# Fitting a helical minibinder to PTS glucose transporter subunit IIA

The binder covered a patch of PTS glucose transporter subunit IIA, from Eubacteriales, where methionines and phenylalanines lie beside acidic and polar side chains. This surface spans short helices, loops and several strands.

Target sequence: MFFRKKEKKTEIGSPVEGTLMTLNEVNDGVFSTGMMGSGFAVNPSSSFIVAPVDGEVTMVFPTGHALGIKTEFGLEILLHVGIETVNLNGKGFKVNVSKGQKVKCGDLLVEVNLDIIKEEKLDPFVLVIFSNGQDFNLKKIKEESQITSGETIYYVI

Starting binder, 88 residues: MKTFAEAQGYSEEEQERLYREAREKLSEYFPDVDFSKMSDEQLEVLAFALMLKYLLGDSPAAEELARRMAERFGIDYDEIKAILDRLQ

The two are predicted to dock like this:
């Protein structure tokens, strides 16, 4: 068997179908400051929020609007669905995973009722935050565009 | 005690830009609060506390975590709490 010299990289996908955004465009005064980590956001066009990468679910927040995922190489991702959506007290969120569960990119994590978020006059943006991203070589490969669930947005090298 | 940006290895220039941009963004969202009088350490505690409110709501657990972070930086949490209450 011949060894080919090939740079290993992990793909980080979009957690949902929609329009790719920067964190700055979220304009929420919390994650948009960048002080919680780098990342991206999606203005969702679908209710199905999927794992952006292979990993283990490290946390499911009490109302199901946010989850933590850790990859085998130690990248920690915070997935946050909507803006100020903790205030919905779980209304409109159906969590499909548990703490400690291993997931693959594209596995369903949460179903969100976008009509409820809209009725409450909240922004539905889905945020992917690399909470320890500075410890890794993260390269963004997509610009603002329409994207599908699981479509690669970043490489980790 | 190192700030978050120092612990992550940001250069001095990158740190200055991070905190300046954070103040600008916060001022856009909360125009009635003057963030220019806050130290970088106070700003980090505030940002962390705001994130915890997003994740945990107005829970005793969120307040305890924010208070512990303030202690680690030598920051008077009551000053941060007063600002948080104004942001609501």
């Amino acid at each position: 068997m011949f060894f080919r010299k090939k740079e290993k990289k992990t793909e980080i996908g979009s957690p949902v179908e929609g329009t790719l955004m920067t964190l700055n465009e979220v304009n929420d005064g919390v994650f948009s400051t960048g002080m919680m980590g780098s990342g991206f956001a999606v203005n969702p066009s679908s209710s199905f929020i999927v794992a952006p990468v292979d990993g283990e679910v490290t946390m499911v927040f009490p109302t199901g609007h946010a989850l933590g995922i850790k990859t085998e190489f130690g990248l920690e991702i915070l997935l946050h669905v909507g803006i100020e959506t903790v205030n919905l007290n779980g209304k409109g969120f159906k969590v499909n995973v548990s703490k400690g569960q291993k997931v693959k990119c594209g596995d369903l994590l949460v179903e969100v009722n976008l009509d409820i978020i809209k009725e409450e006059k909240l922004d539905p943006f889905v945020l992917v935050i690399f909470s320890n991203g500075q410890d890794f070589n993260l390269k963004k490969i997509k610009e603002e565009s329409q994207i599908t669930s699981g479509e690669t947005i970043y490489y980790v090298i | 005690m190192k700030t978050f940006a120092e612990a992550q290895g940001y250069s001095e220039e990158e740190q200055e830009r991070l905190y300046r941009e954070a103040r600008e963004k916060l001022s856009e969202y909360f125009p009635d609060v003057d963030f220019s009088k806050m130290s970088d350490e106070q700003l980090e505690v505030l940002a962390f506390a705001l994130m915890l409110k997003y994740l945990l709501g107005d829970s005793p657990a969120a307040e305890e975590l924010a208070r512990r972070m303030a202690e680690r930086f030598g920051i008077d949490y009551d000053e941060i709490k007063a600002i948080l209450d104004r942001l609501q």

The structures and outcomes below all came from modelling, and none was checked in the laboratory. Each variant was built on the best design so far, the current lead, and compared with it.

## 1. Y29F

Y29F came out behind in the prediction. The binder's Tyr29, in helix 2, had rested against target Asn27, Asp28 and Gly29, while the phenylalanine variant could not be docked reliably. Only a hydroxyl was removed, which suggests that this polar edge suited a polar ring tip.

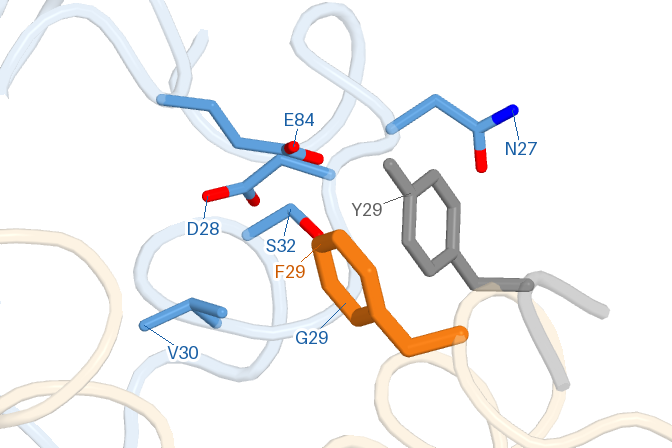
Y29F laid onto the earlier pose near target Asn27, Asp28 and Gly29, with the old side chain gray, the new one orange and target residues blue. The close-ups each come from a single predicted structure, whose polar contacts are dashed; a bond that most other predictions lack is treated as absent in the text.

## 2. G57Q

G57Q was a large predicted loss. Gly57, in a binder loop, had just grazed target Val86, and with glutamine the placement became uncertain. The loop may have needed glycine's flexibility or small size.

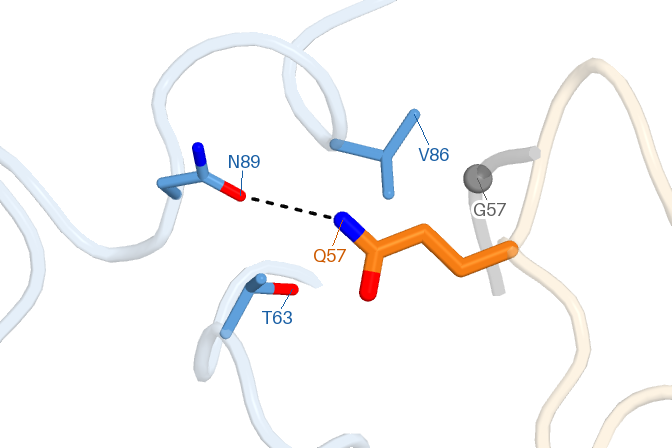
G57Q near target Thr63, Val86 and Asn89.

## 3. A22G and Y54K

A22G with Y54K outperformed the starting design in silico and became the current lead. In helix 3, Tyr54 had hydrogen-bonded to target Asp28 and spread across Val30, Phe31, His80, Ile83 and Glu84. Lys54 touched less, but stayed against Asp28 and formed a salt bridge with Glu84, so charge pairing plausibly helped. In helix 2, Gly22 loosened alanine's contact with target Met35. The two mutations were not separated here.

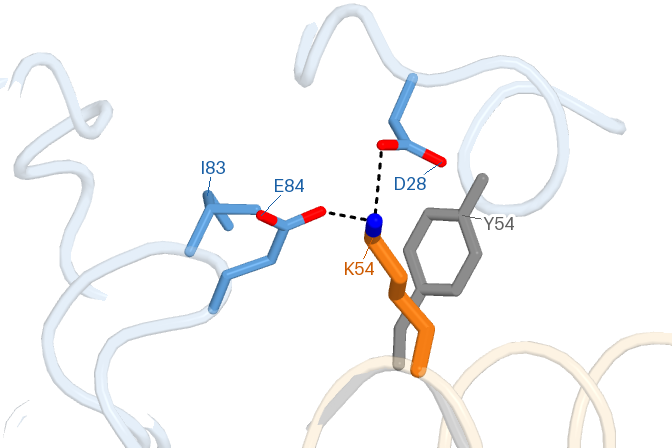
Y54K near target Asp28, Ile83 and Glu84, with the old binder laid onto the new pose.

## 4. L18F

L18F gave a better predicted binder and was kept. Leu18, in helix 2, had by then only brushed target Gly34 and Met35, whereas phenylalanine settled against both. A broad ring probably covered the exposed glycine backbone and the methionine more fully. The binder's Tyr29 also gained a hydrogen bond to target Glu84.

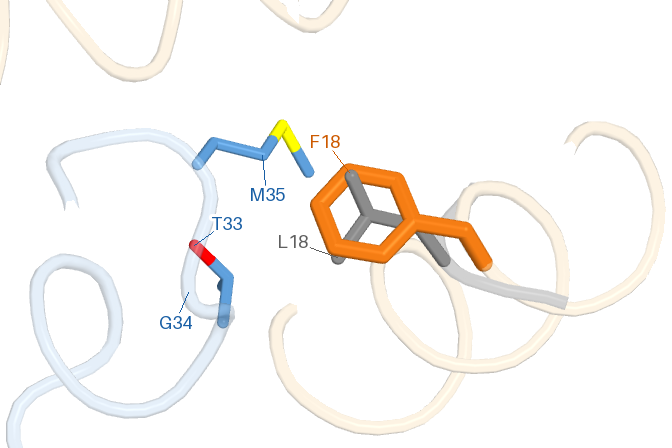
L18F near target Thr33, Gly34 and Met35, with the old binder laid onto the new pose.

## 5. M1P, F4H and Q8E

M1P, F4H and Q8E together came out ahead in the prediction and were carried forward. Position 1 stayed clear of the target. In helix 1, His4 added Gly37 to phenylalanine's faint target contacts, and Glu8 leaned on target Gln134 as glutamine had. Binder Ala7 also reached Gln134, and Glu44 regained target Met35. Helix 1 may have seated better, though no single mutation could be credited.

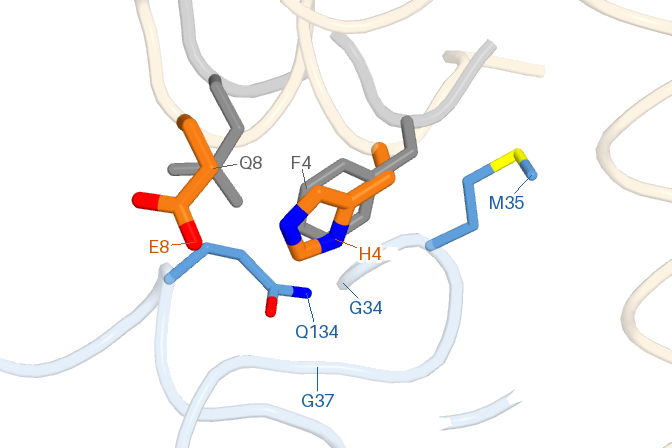
F4H and Q8E near target Gly34, Met35, Gly37 and Gln134.

## 6. G22A

G22A left the prediction about level, so Gly22 stayed. Alanine restored packing against target Met35, where glycine had only skimmed Thr33. Either small residue seemed acceptable, pointing to Lys54 as the likelier source of the gain in variant 3.

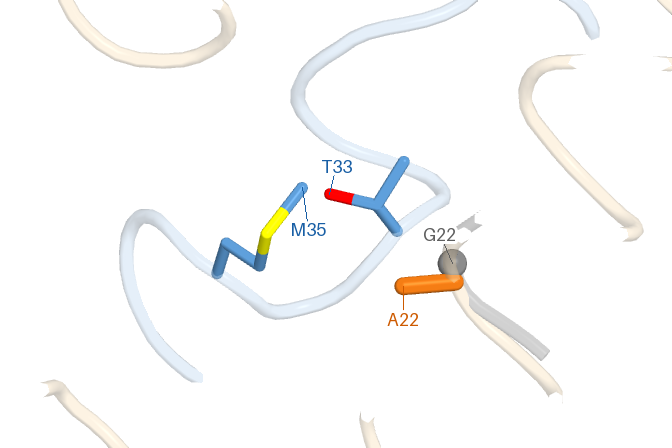
G22A near target Thr33 and Met35.

## 7. H4T, A7L and K25Q

H4T, A7L and K25Q were far inferior by the score. Thr4 hydrogen-bonded to the target's Met35 backbone, Leu7 kept contact with Gln134, and Gln25 traded a bond to the Asn24 backbone for one to Ser32. Meanwhile, binder Glu8, Tyr29 and Lys54 lost interactions with target Gln134, Asn27 and Asp28, respectively. Those losses may have outweighed the new bonds.

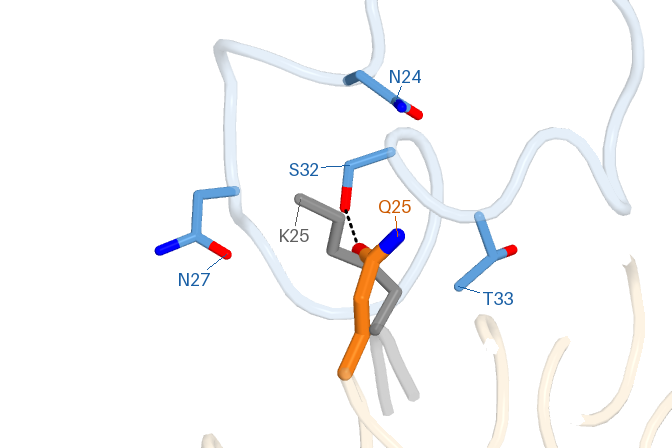
K25Q near target Asn24, Asn27, Ser32 and Thr33.

## 8. F35L

F35L made no real difference in silico and was not kept. Neither side chain at this binder loop position touched the target consistently. Tyr29 slipped off target Asn27 at no apparent cost.

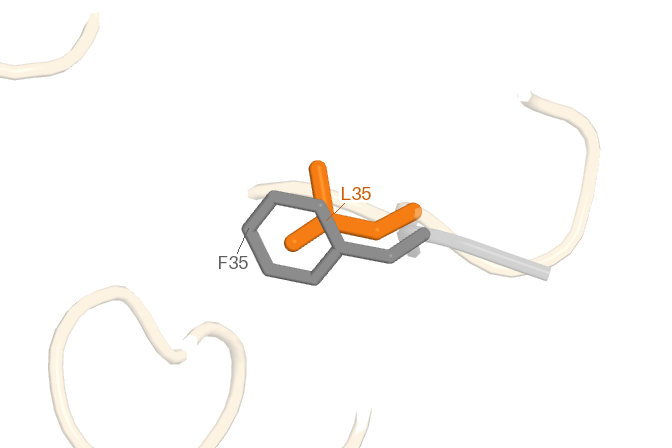
F35L, with no target residue close enough to be drawn.

## 9. E44M and M51V

E44M with M51V made a much poorer predicted binder. In helix 3, Glu44 had lain against target Met35, and Met51 against Phe31 and Met36. The variant had no dependable pose. Valine is short and less helix-friendly than methionine, but either mutation could have been responsible.

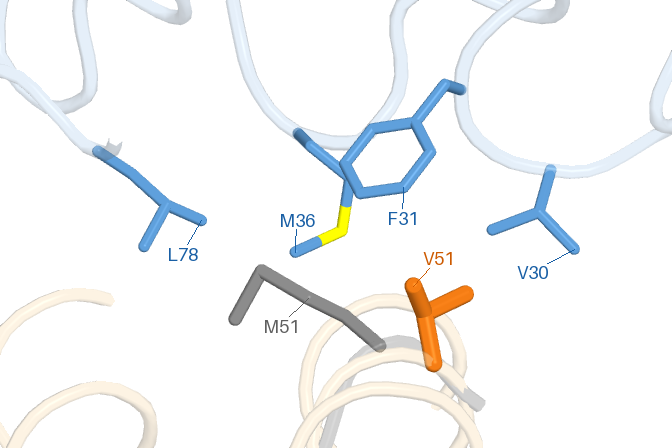
M51V near target Val30, Phe31, Met36 and Leu78.

## 10. F18A, E44Q and L56M

F18A, E44Q and L56M underperformed badly in silico. Ala18 and Gln44 both lost their hold on target Met35, and binder Ala7 and Glu8 left Gln134. Met56 still met target Phe61, as leucine had. Uncovering Met35 was a likely cause, consistent with the benefit of Phe18.

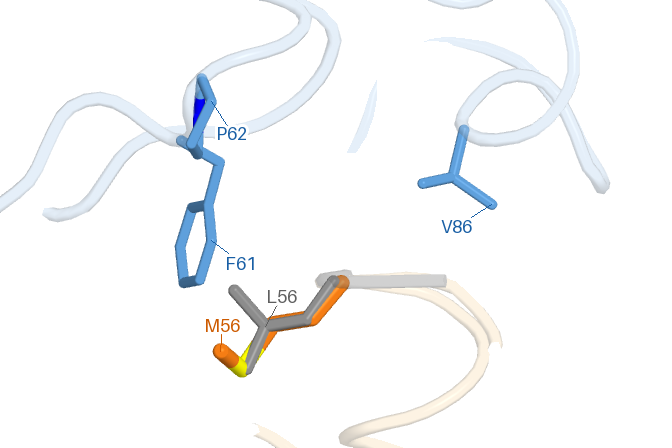
L56M near target Phe61, Pro62 and Val86.

## 11. E44V

E44V alone brought a large predicted loss. Valine hardly reached target Met35, and the binder shifted. Its Phe48, Met51 and Leu55 gained contacts, but Ala7 and Glu8 left target Gln134, and Lys25 lost its bond to Asn24. Reach alone seems an incomplete explanation, since the longer methionine and glutamine had also appeared in losing variants, albeit with other mutations.

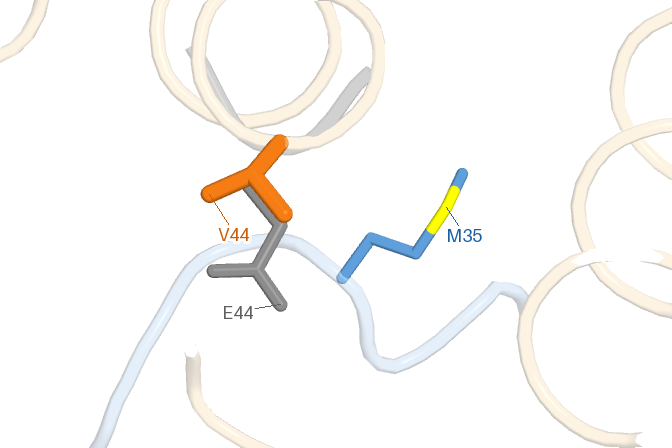
E44V near target Met35, with the old binder laid onto the new pose.

## 12. L26K and Y29F

L26K with Y29F fell far behind in the prediction. Binder Leu26 had lightly touched target Gly29, Thr33 and Met35, and Tyr29 had hydrogen-bonded to Glu84. No trustworthy pose remained. Removing the hydroxyl had hurt before, and a charge beside Met35 may have added to the damage.

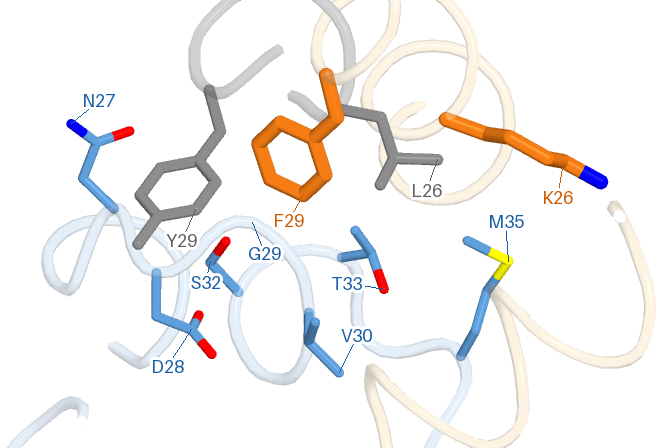
Y29F and L26K laid onto the earlier pose near target Asn27, Asp28, Gly29, Thr33 and Met35.

## 13. H4F and E8K

H4F with E8K was inferior by the score. Phe4 lacked histidine's faint contact with target Gly37, and Lys8 stayed on Gln134 while binder Ala7 lost it. This partly undid variant 5, but such small contact changes did not clearly explain the drop.

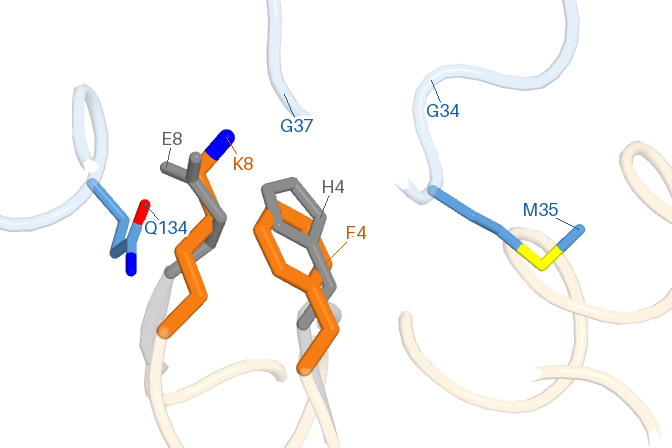
H4F and E8K near target Gly34, Met35, Gly37 and Gln134.

## 14. Y29H, M51W and L56Y

Y29H, M51W and L56Y produced a far poorer predicted binder. His29 bonded to the target backbone at Asn27 and Asp28 but gave up Glu84. Trp51 added target Leu78 to methionine's contacts, and Tyr56 remained on Phe61. The lost bond or the extra bulk may have mattered, though the contacts left the cause unclear.

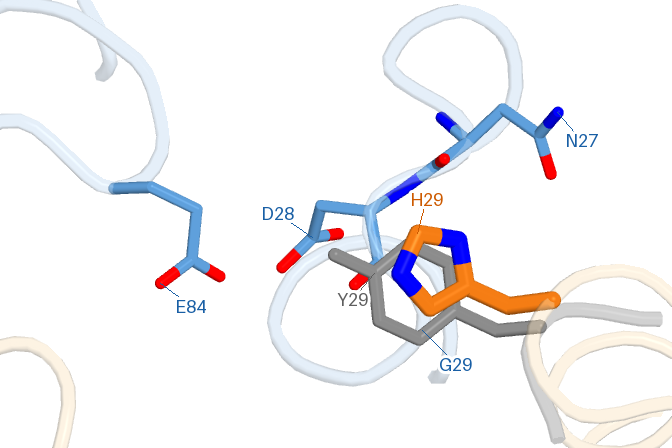
Y29H near target Asn27, Asp28, Gly29 and Glu84.

## 15. F48Y and K54I

F48Y with K54I came out far behind in the prediction, with no reliable placement. Binder Phe48 had rested on target Met36, and Lys54 had formed salt bridges with Asp28 and Glu84. Isoleucine cannot pair with those acids, a plausible cause, although the hydroxyl added at position 48 could also have interfered.

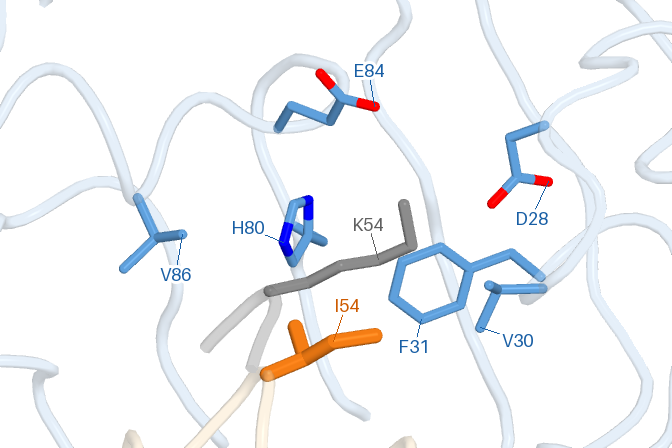
K54I near target Asp28, Val30, Phe31, His80 and Glu84.

## 16. K25F and L56Q

K25F with L56Q underperformed by a wide margin in silico, and the pose was uncertain. Binder Lys25 had hydrogen-bonded to the target's Asn24 backbone, and Leu56 had covered Phe61. A nonpolar group replaced a hydrogen-bond donor and a polar group replaced a hydrophobic contact, so both were plausible mismatches.

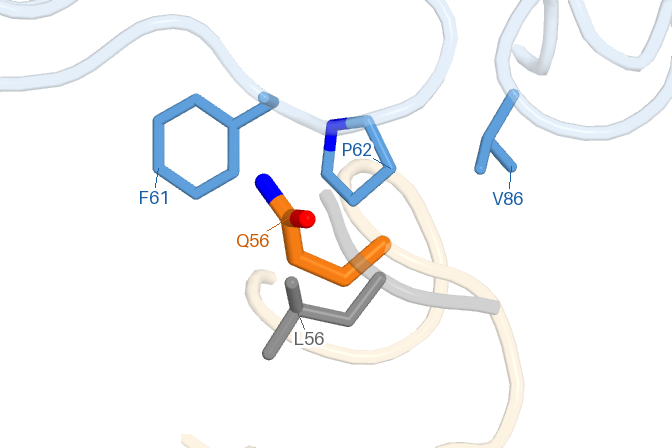
L56Q laid onto the earlier pose near target Phe61, Pro62 and Val86.

## 17. K2R and M69K

K2R with M69K was a predicted gain and became the current lead. Neither position had touched the target steadily. Arg2, near the binder's N-terminus, now hydrogen-bonded to target Asn137 and the backbone of Gln134 and Phe136. Lys69, in helix 4, bonded to target Gln134 and the Ser131 backbone. The pose shifted, settling His4 on target Gly37 and Ser38 and moving Lys25 to the Ser32 backbone, while Glu8 left Gln134. The long donors probably anchored this polar rim, though their separate contributions were unknown.

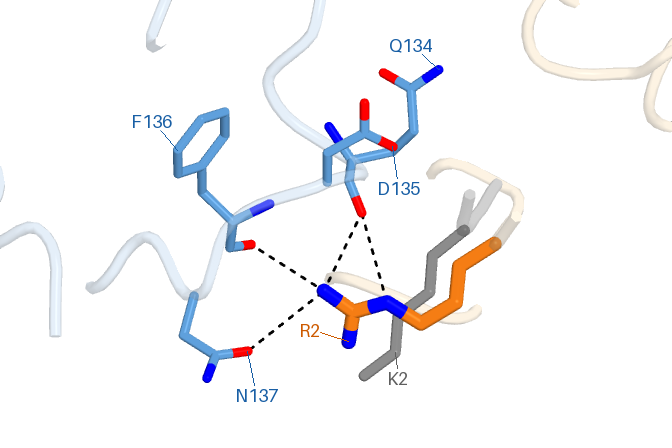
K2R near target Gln134, Asp135, Phe136 and Asn137, with the old binder laid onto the new pose.

## The resulting design

Variant 17 was the best overall, far ahead of the start in the prediction and with a confidently modelled interface. It carried M1P, K2R, F4H, Q8E, L18F, A22G, Y54K and M69K.

Final binder: PRTHAEAEGYSEEEQERFYREGREKLSEYFPDVDFSKMSDEQLEVLAFALMLKKLLGDSPAAEELARRKAERFGIDYDEIKAILDRLQ

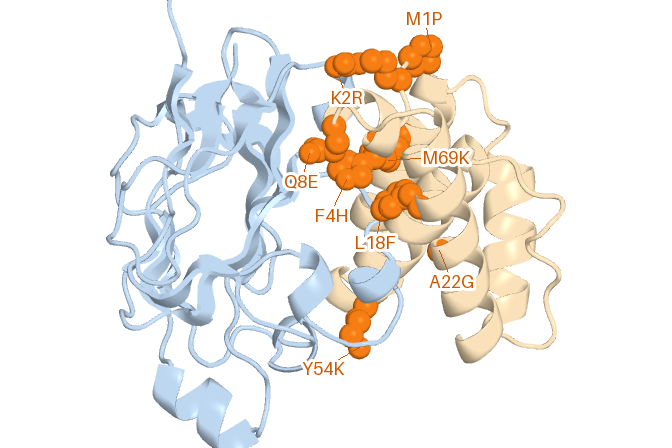
The final complex, with the target pale blue, the binder pale orange and the side chains that differ from the start as orange spheres.

## What this target wants from a binder

The predictions favored a well-covered hydrophobic centre. Target Met35 was surrounded by binder Phe18, Tyr19, Leu26, Leu43, Glu44 and Ala47, with phenylalanine preferred to leucine at 18 and glutamate to valine at 44. Binder Phe48, Leu50, Met51, Leu55 and Leu56 supplied nonpolar side chains for the target patch of Val30, Phe31, Met36 and Phe61.

Around that centre, the models favored long, positively charged side chains. Binder Lys54 paired with target Glu84, while Arg2 and Lys69 donated hydrogen bonds along the rim from Ser131 to Asn137. The binder's unchanged Arg68 and Arg72 formed salt bridges with target Glu76, and Arg72 also reached Asp135.

The predictions argued against glutamine in place of the binder's Gly57, valine at 44 and removal of the Tyr29 hydroxyl, although Tyr29 was not among the final pose's main contacts. Shrinking Phe18, resizing Met51 and making Lys54 nonpolar also looked risky, but were tried only alongside other mutations. Extra contacts alone did not ensure a predicted gain, particularly when existing ones were lost.